# Fitting a minibinder to a beta-ketoacyl synthase III domain protein

The surface this binder covers is mostly helical, with exposed valine, leucine and isoleucine side chains flanked by acidic and basic residues. It belongs to a beta-ketoacyl-[acyl-carrier-protein] synthase III N-terminal domain-containing protein from Actinomycetes.

Target sequence: MLAESLYLCGIAYAVGDPVPLAQIEGGDPEQVQVFTKLGLHHYRKSPLSLPELCSRAAGETMRTSGVAPADVGAVLFAPTVNSIHALDLDYPEVAQILGDHGLADAKFYGVTFSKCANLSAALELGSSLLRGGACSNVLIIVGDKCARDRDRFMDSAESILSDGALSFVLSRTAGDYALKHLATSSDLSHLTRTFGVLQFVDNSVKNLGRLWRAIPPELPREKMEKVFCGNYNTLIQRGIMRELGVGKEAFYLDNLPRLGHVFSCDVLINLTDYAAANPVTSGAAFTCLMVGYFRWGCFVLQKC

The 69-residue minibinder meets it mainly through its third strand and first helix.

Starting sequence: SDFLIVARAEPGKDGRPRYSIYIYDAEDKDLFSLTFSNEEGLRAIFEDAREIFPDNPRVDRVRRRLPED

Co-folded model of the target and the binder:
Amino acid sequence: MLAESLYLCGIAYAVGDPVPLAQIEGGDPEQVQVFTKLGLHHYRKSPLSLPELCSRAAGETMRTSGVAPADVGAVLFAPTVNSIHALDLDYPEVAQILGDHGLADAKFYGVTFSKCANLSAALELGSSLLRGGACSNVLIIVGDKCARDRDRFMDSAESILSDGALSFVLSRTAGDYALKHLATSSDLSHLTRTFGVLQFVDNSVKNLGRLWRAIPPELPREKMEKVFCGNYNTLIQRGIMRELGVGKEAFYLDNLPRLGHVFSCDVLINLTDYAAANPVTSGAAFTCLMVGYFRWGCFVLQKC
Amino acid sequence: SDFLIVARAEPGKDGRPRYSIYIYDAEDKDLFSLTFSNEEGLRAIFEDAREIFPDNPRVDRVRRRLPED
Repeated sequence: MLAESLYLCGIAYAVGDPVPLAQIEGGDPEQVQVFTKLGLHHYRKSPLSLPELCSRAAGETMRTSGVAPADVGAVLFAPTVNSIHALDLDYPEVAQILGDHGLADAKFYGVTFSKCANLSAALELGSSLLRGGACSNVLIIVGDKCARDRDRFMDSAESILSDGALSFVLSRTAGDYALKHLATSSDLSHLTRTFGVLQFVDNSVKNLGRLWRAIPPELPREKMEKVFCGNYNTLIQRGIMRELGVGKEAFYLDNLPRLGHVFSCDVLINLTDYAAANPVTSGAAFTCLMVGYFRWGCFVLQKC
Repeated sequence: SDFLIVARAEPGKDGRPRYSIYIYDAEDKDLFSLTFSNEEGLRAIFEDAREIFPDNPRVDRVRRRLPED
């Protein structure tokens, strides 16, 4: 596949207000202390609805992408839940978001079913629309929020969930980062009443390891400037990265204490914040690892 | 408060061993756990956990009688 690169333009995000983890309602003080030692200090809680968070991210994307709204042929909404109705993101809210940003004529799609790996599913589908010639630009919007603080605690203590949204344009023509590689996997073979989330790290290592080793040799894994993963606690990130052979200097942990886990948004929030704080030269390459319970993704971005 | 970190080998659902790390509070409440399919992965993570949590008598001690024994 020598063909044309695809590009990410105008990556933008909106997250909730920082709340110290020690103040979380219904939190067990001993568990909070464990999370704190594992690097989780704040979570993000927004008074905005999910559509409002999505609209803020999309608005900033459209202002900064260099892509005119009339040139966006499709908009993909990719929350982590299986139903967009569960997020109060129905036709009136979609119409408002599209109308506010000059996108009323774009086709719109929902992408679900991949949990916190749903960004990689949206990239996969958006790439297919672009390569198939259906349009030249796709707006991708990911976003999620918790209804209650009790819902922020993950079953295996992987992290603390935070409210936020992220968007960007995926383009055939130009952008800030070239999408050099994208691969996904699915594995429902472990689904049983007792399997659930019990082997989160092992399943992630197995599936991400396969995807990581499949990165083409012309994109040398040892030269990745950063390898981004979800904002899981430090033990989980060390476990995954050790299996991949990623040195600690390529980890990005800076957002773990200040953001917690913003669902499917983490890897591109982390890239954006890394790039804002560090000189990133043309040609620098980054790997993004996406983890759901039964879906995984791996993509490589190169700074243009 | 003190934490107890425990590493164990257990029979898995598929008949293969499972290796788990647990972190308990002073009253043996399960605060955190991870499960692995191989002992080397567990051993490496246990050493990471010892770096993260302060050394104290409960960190170095294996509790008797865990439900998964």

All structures and binding outcomes here are computational estimates, and none has been measured. Each round compares a variant with the parent, the best design so far. Replaced residues belong to the binder, and the partners they touch belong to the target.

## Round 1: Serine in place of Pro57

Pro57 lies in a loop without lasting target contact. Does serine here matter?

Prediction: Predicted binding is improved, and Ser57 is kept. It has no stable partner either, so contacts do not explain the gain.

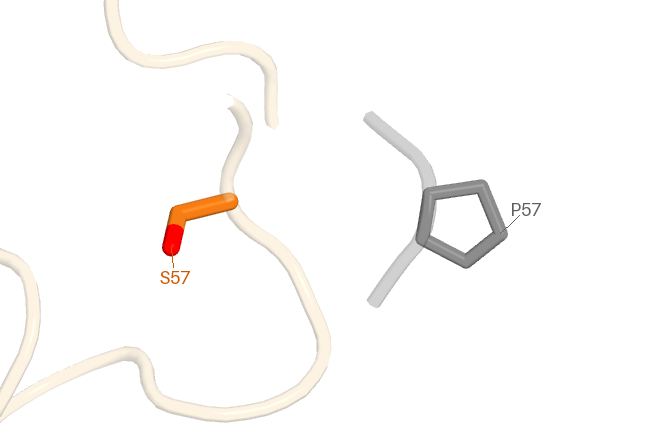
Serine (orange) in place of Pro57 (gray), with the old binder overlaid on the new pose; target residues, blue elsewhere, are too distant to appear. In every panel, a dashed line is a polar contact in that particular model; the text counts only contacts that most of the models share.

## Round 2: Leucine in place of Arg18, aspartate in place of Gly41

Neither Arg18, in the second strand, nor Gly41, in the first helix, consistently touches the target. What follows from replacing both?

Prediction: The pair is predicted to strengthen binding and carries forward. Leu18 rests against target Gln199, and Asp41 forms a salt bridge with Lys206, though near acidic Asp202. Binder Phe36 loses Val201. Either replacement could supply the benefit.

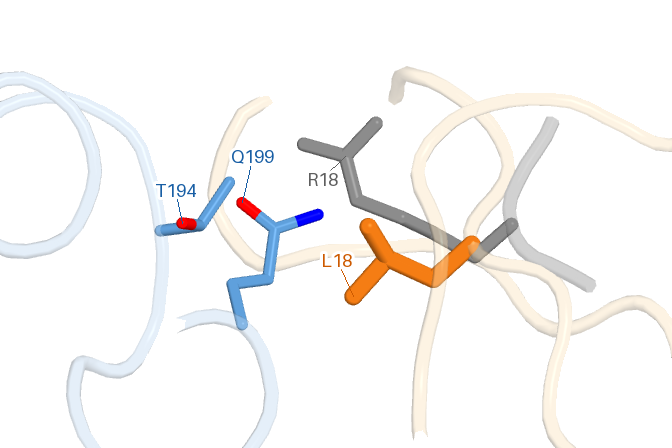
Leucine in place of Arg18, with target Thr194 and Gln199.

## Round 3: Valine in place of Asp25, glutamate in place of Ile52

Loop residue Asp25 lies against like-charged target Glu30, while helical Ile52 touches Lys37, Leu38, Thr234 and Leu235. What if one loses a charge and the other gains one?

Prediction: Predicted binding is greatly reduced, and the parent stays. The variant cannot be placed reliably. Burying glutamate beside leucines is a plausible cost, although Val25 may contribute.

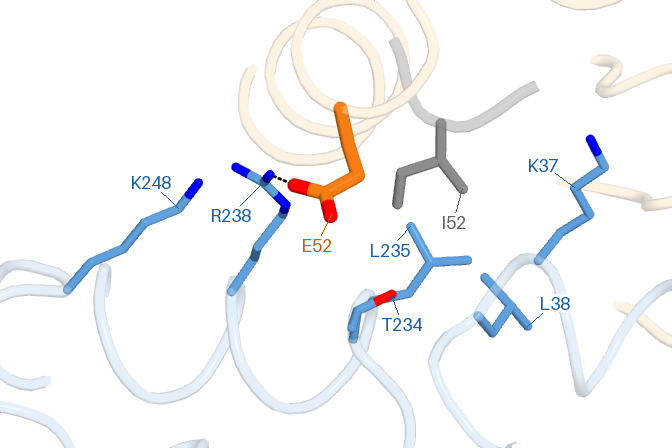
Glutamate in place of Ile52, with target Lys37, Leu38, Thr234 and Leu235.

## Round 4: Arginine in place of Leu31, methionine in place of Leu34

On the third strand, Leu31 touches target Glu30, Gln31 and Val34, and Leu34 touches Val201 and Ile236. How do longer side chains fare?

Prediction: Together they are predicted to be beneficial, and both are kept. Arg31 forms a salt bridge with target Asp28 and a backbone hydrogen bond with Ala157, while Met34 meets Val201 and Asp202. Binder Ser33 gains a backbone hydrogen bond to Ser156. Arginine probably suits this acidic edge, but its share is not isolated.

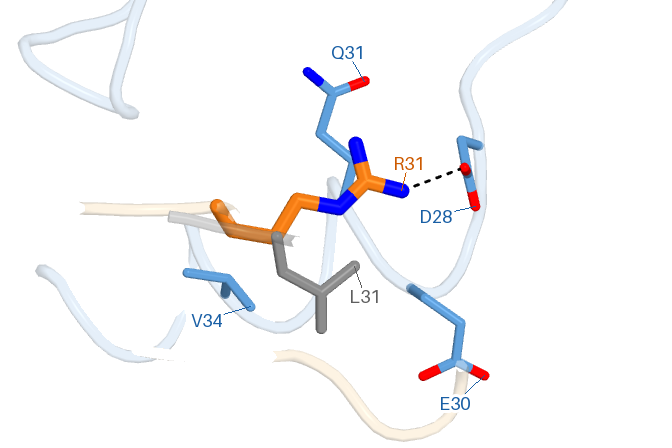
Arginine in place of Leu31, with target Asp28, Glu30, Gln31 and Val34.

## Round 5: Glutamine in place of both Glu27 and Glu51

Loop residue Glu27 sits against target Glu30, and helical Glu51 forms a salt bridge with Arg238. What does neutralizing both do?

Prediction: This is predicted to weaken binding, so both glutamates stay. Gln27 only grazes Glu30, and Gln51 has no lasting partner. Losing the salt bridge may outweigh any relief from repulsion.

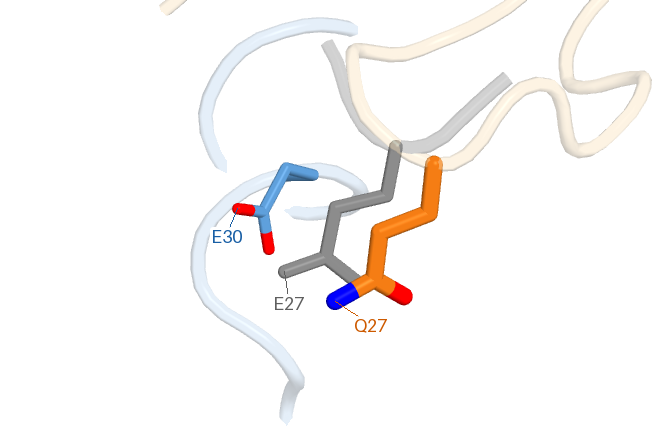
Glutamine in place of Glu27, with target Glu30.

## Round 6: Leucine in place of Phe36

Phe36, on the third strand, now lies against target Asp202. Does its ring matter?

Prediction: Predicted binding is essentially unchanged, and the parent is retained. Leu36 just brushes target Gly239, and the ring appears dispensable.

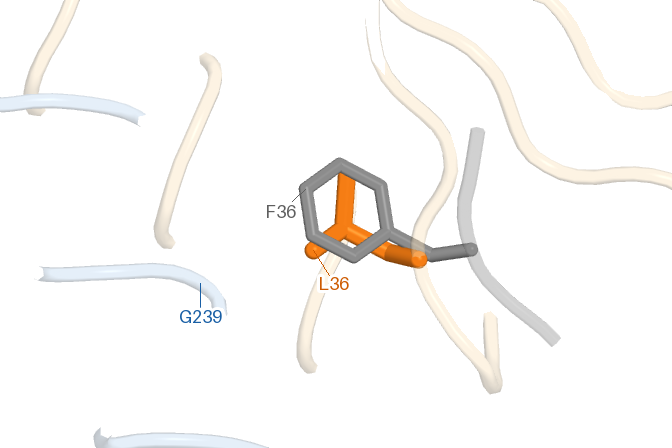
Leucine in place of Phe36, with target Gly239 and the old binder overlaid on the new pose.

## Round 7: Tyrosine in place of Phe3, leucine in place of Phe36, arginine in place of Pro54

Loop residue Phe3 touches target Val34 and Lys37, Phe36 touches Asp202, and loop residue Pro54 has no regular partner. How does this combination fare?

Prediction: Predicted binding is improved, and all three carry forward. Tyr3 hydrogen-bonds to target Glu30 and Gln33 while lying against Gln33 and Val34. Leu36 meets Val205, and Arg54 makes no stable contact. The new hydroxyl may help, though this round alone cannot assign credit.

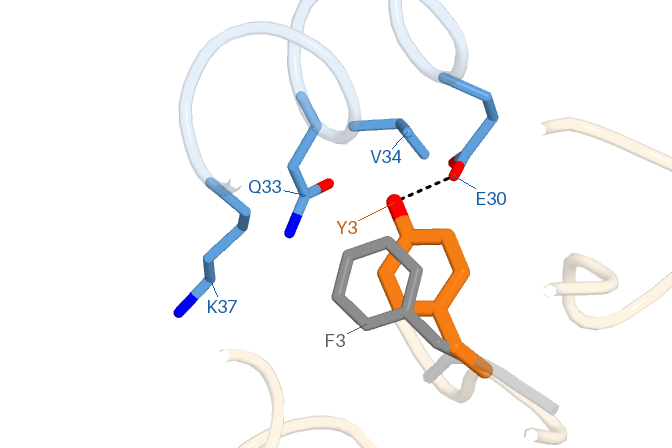
Tyrosine in place of Phe3, with target Glu30, Gln33, Val34 and Lys37.

## Round 8: Phenylalanine in place of Tyr3

Tyr3 hydrogen-bonds to target Glu30 and Gln33. What happens when only its hydroxyl is removed?

Prediction: The reversal is predicted to be deleterious, so Tyr3 stays. Phe3 still touches Gln33 and Val34 but loses the hydrogen bonds, and binder Thr35, Leu36 and Ser37 also lose contacts. The hydroxyl appears useful, perhaps by steadying the whole pose.

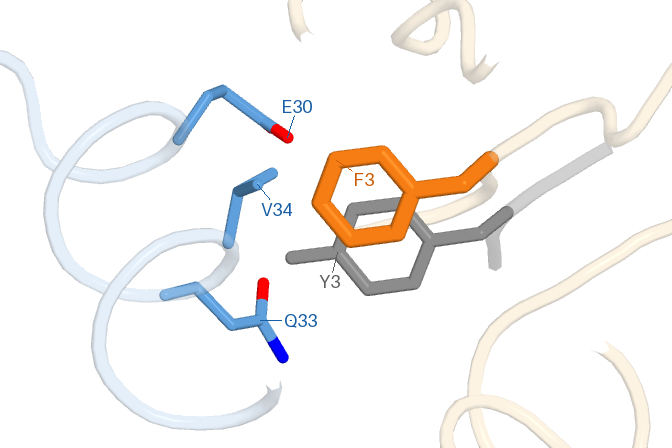
Phenylalanine in place of Tyr3, with target Glu30, Gln33 and Val34.

## Round 9: Lysine in place of Tyr3, histidine in place of Leu18

Tyr3 engages target Glu30, Gln33 and Val34, and Leu18 rests on Gln199. What do more polar side chains bring?

Prediction: They are predicted to weaken binding sharply, and neither is kept. Lys3 forms a salt bridge with Glu30 and still reaches Gln33 and Val34, while His18 merely skims Leu198. Backbone hydrogen bonds to target Asp202 disappear. The salt bridge seemingly cannot offset losing the ring, the leucine, or both.

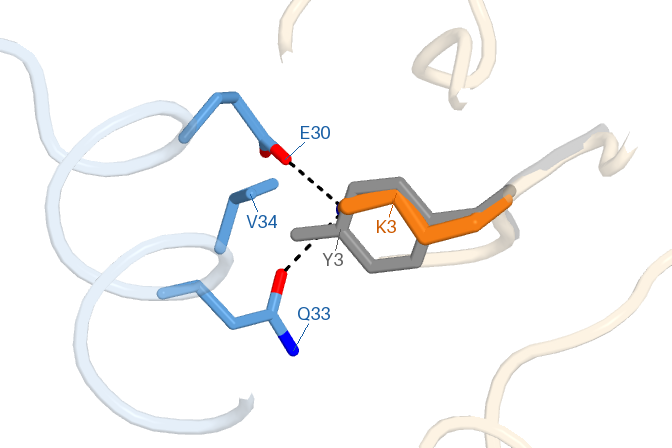
Lysine in place of Tyr3, with target Glu30, Gln33 and Val34.

## Round 10: Histidine in place of Tyr3, leucine in place of Ile45, alanine in place of Ile52

Tyr3 bonds to target Glu30 and Gln33. On the first helix, Ile45 touches Leu235 and Arg238, and Ile52 touches Lys37 and Leu235. What does reshaping all three do?

Prediction: Predicted binding is much reduced, leaving the parent in place. Leu45 adds target Gly239 and Arg242, but His3 keeps only Val34, and Ala52 scarcely reaches Lys37. Lost hydrogen bonds and nonpolar packing probably dominate.

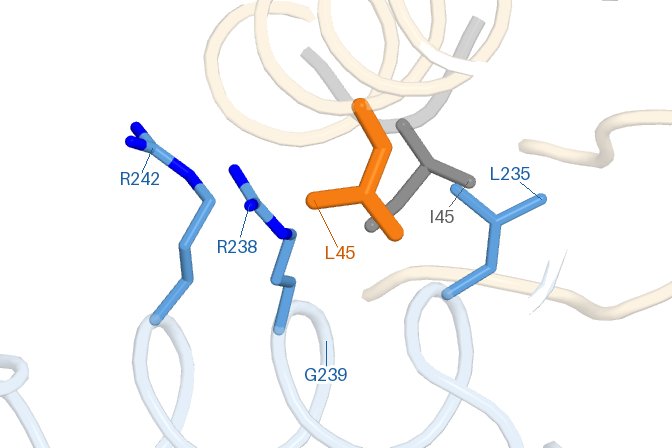
Leucine in place of Ile45, with target Leu235, Arg238, Gly239 and Arg242.

## Round 11: Glutamate in place of Arg31, isoleucine in place of Phe53

Arg31 pairs with target Asp28, and helical Phe53 covers Lys37 and Leu38. What comes of reversing the charge and removing the ring?

Prediction: The pair is predicted to be strongly deleterious and is dropped. No dependable bound arrangement emerges. Repulsion from target Asp28 and Glu30, poorer packing on Leu38, or both could be responsible.

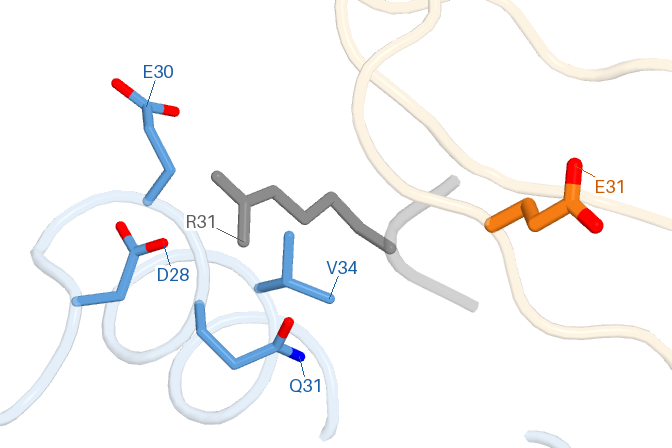
Glutamate in place of Arg31, overlaid on the parent's pose, with target Asp28, Glu30, Gln31 and Val34.

## Round 12: Asparagine in place of Arg31, tyrosine in place of Ser37, tryptophan in place of Asp48

Arg31 and helical Asp48 form salt bridges with target Asp28 and Arg238 respectively, and loop residue Ser37 hydrogen-bonds to Asp202 and Lys206. How do an amide and two aromatics compare?

Prediction: They are predicted to weaken binding greatly, and the parent stands. The pose is too uncertain to read, but lost salt bridges and added bulk are possible causes.

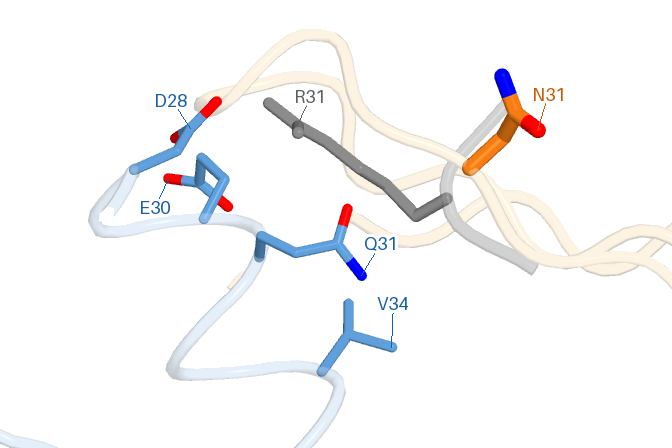
Asparagine in place of Arg31, overlaid on the parent's pose, with target Asp28, Glu30, Gln31 and Val34.

## Round 13: Phenylalanine in place of Tyr3, glutamate in place of Asp41

Tyr3 bonds to target Glu30 and Gln33, while Asp41 now lies against Arg242, near Glu243. What is the effect of two conservative replacements?

Prediction: Predicted binding is severely reduced, and both are discarded. There is no trustworthy pose to inspect. Phe3 alone costs less in round 8, suggesting that the longer acid adds to the penalty.

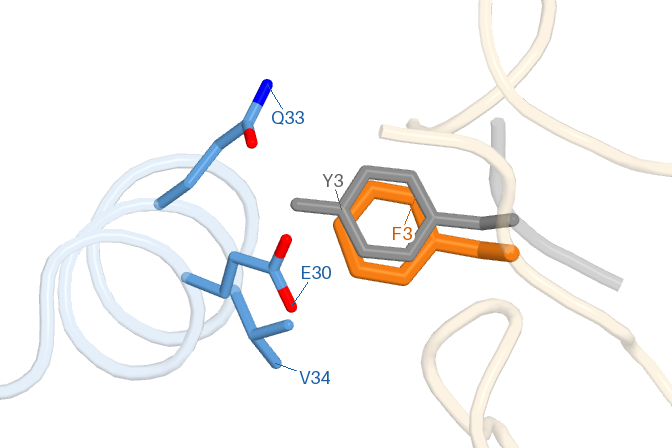
Phenylalanine in place of Tyr3, with target Glu30, Gln33 and Val34.

## Round 14: Histidine in place of Ser1, phenylalanine in place of Arg31, aspartate in place of Ala44

Terminal Ser1 hydrogen-bonds to target Glu30 and Gln33, Arg31 engages Asp28 and Gln31, and helical Ala44 touches Arg242. How does this trio fare?

Prediction: It is predicted to be deleterious and is not kept. Asp44 gains a salt bridge with Arg242, but His1 hardly reaches Glu30 and Gln33, and Phe31 touches only Val34. The polar losses probably outweigh the gain.

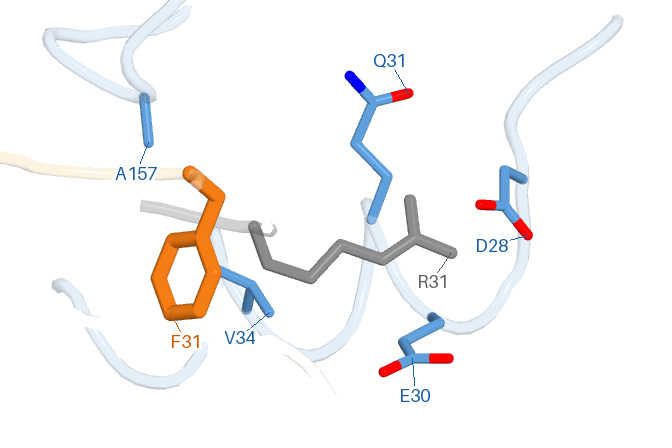
Phenylalanine in place of Arg31, with target Asp28, Glu30, Gln31, Val34 and Ala157.

## Round 15: Arginine in place of Glu10, isoleucine in place of Phe32

Glu10, on the first strand, has no lasting partner, whereas Phe32, on the third, nestles among target Leu38, Ala157, Asn233, Leu235 and Ile236. What does replacing them do?

Prediction: Predicted binding is greatly reduced, and the parent stays. Arg10 finds no stable contact, and Ile32 retains only Leu38. The smaller, branched side chain likely underfills the site, though an effect of Arg10 cannot be excluded.

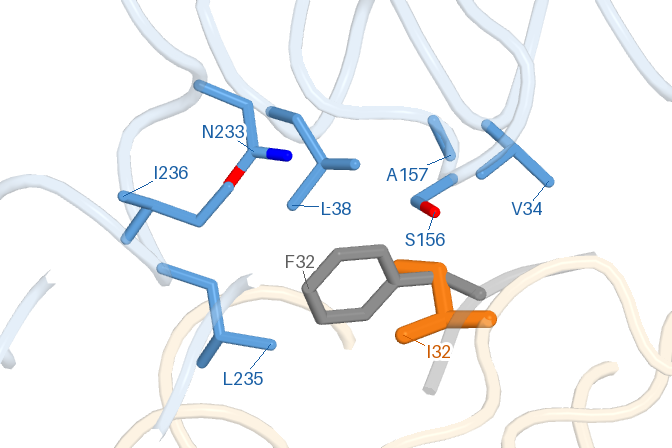
Isoleucine in place of Phe32, with target Leu38, Ala157, Asn233, Leu235 and Ile236.

## The resulting design and what the target favors

The best design comes from round 7, with predicted binding greatly improved over the start. It carries Tyr3, Leu18, Arg31, Met34, Leu36, Asp41, Arg54 and Ser57.

Final sequence: SDYLIVARAEPGKDGRPLYSIYIYDAEDKDRFSMTLSNEEDLRAIFEDAREIFRDNSRVDRVRRRLPED

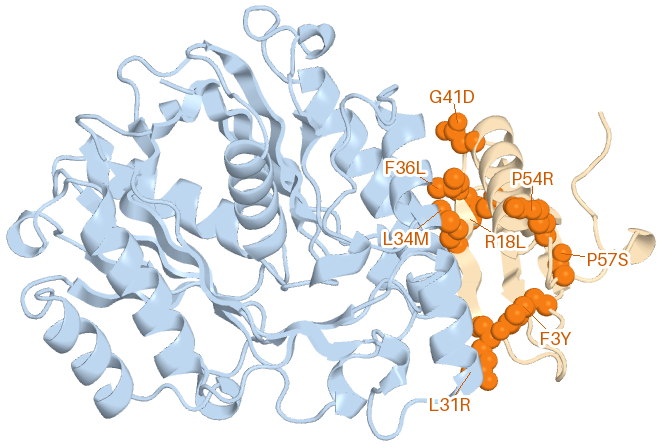
The final complex, with the target pale blue, the binder pale orange and the replaced side chains as orange spheres.

The predictions favor a well-filled nonpolar center. An aromatic ring at binder position 32 spans target Leu38, Leu235 and Ile236, supported by sizeable hydrophobic side chains at binder positions 34, 45, 52 and 53.

Around that center, they favor matched polar groups. Tyrosine at binder position 3, bonding to target Glu30 and Gln33, has the most direct support. Combined replacements also point to arginine at 31 facing target Asp28, acids at 48 and 51 near Arg238, and serines at 1 and 37 for hydrogen bonding.

The predictions argue against removing the hydroxyl of binder Tyr3. Less certainly, because these changes come in combinations, they disfavor shrinking positions 32, 52 or 53, charging position 52, and giving up the positive charge at 31. A new salt bridge is not expected to guarantee stronger binding when packing or hydrogen bonds are lost along with it.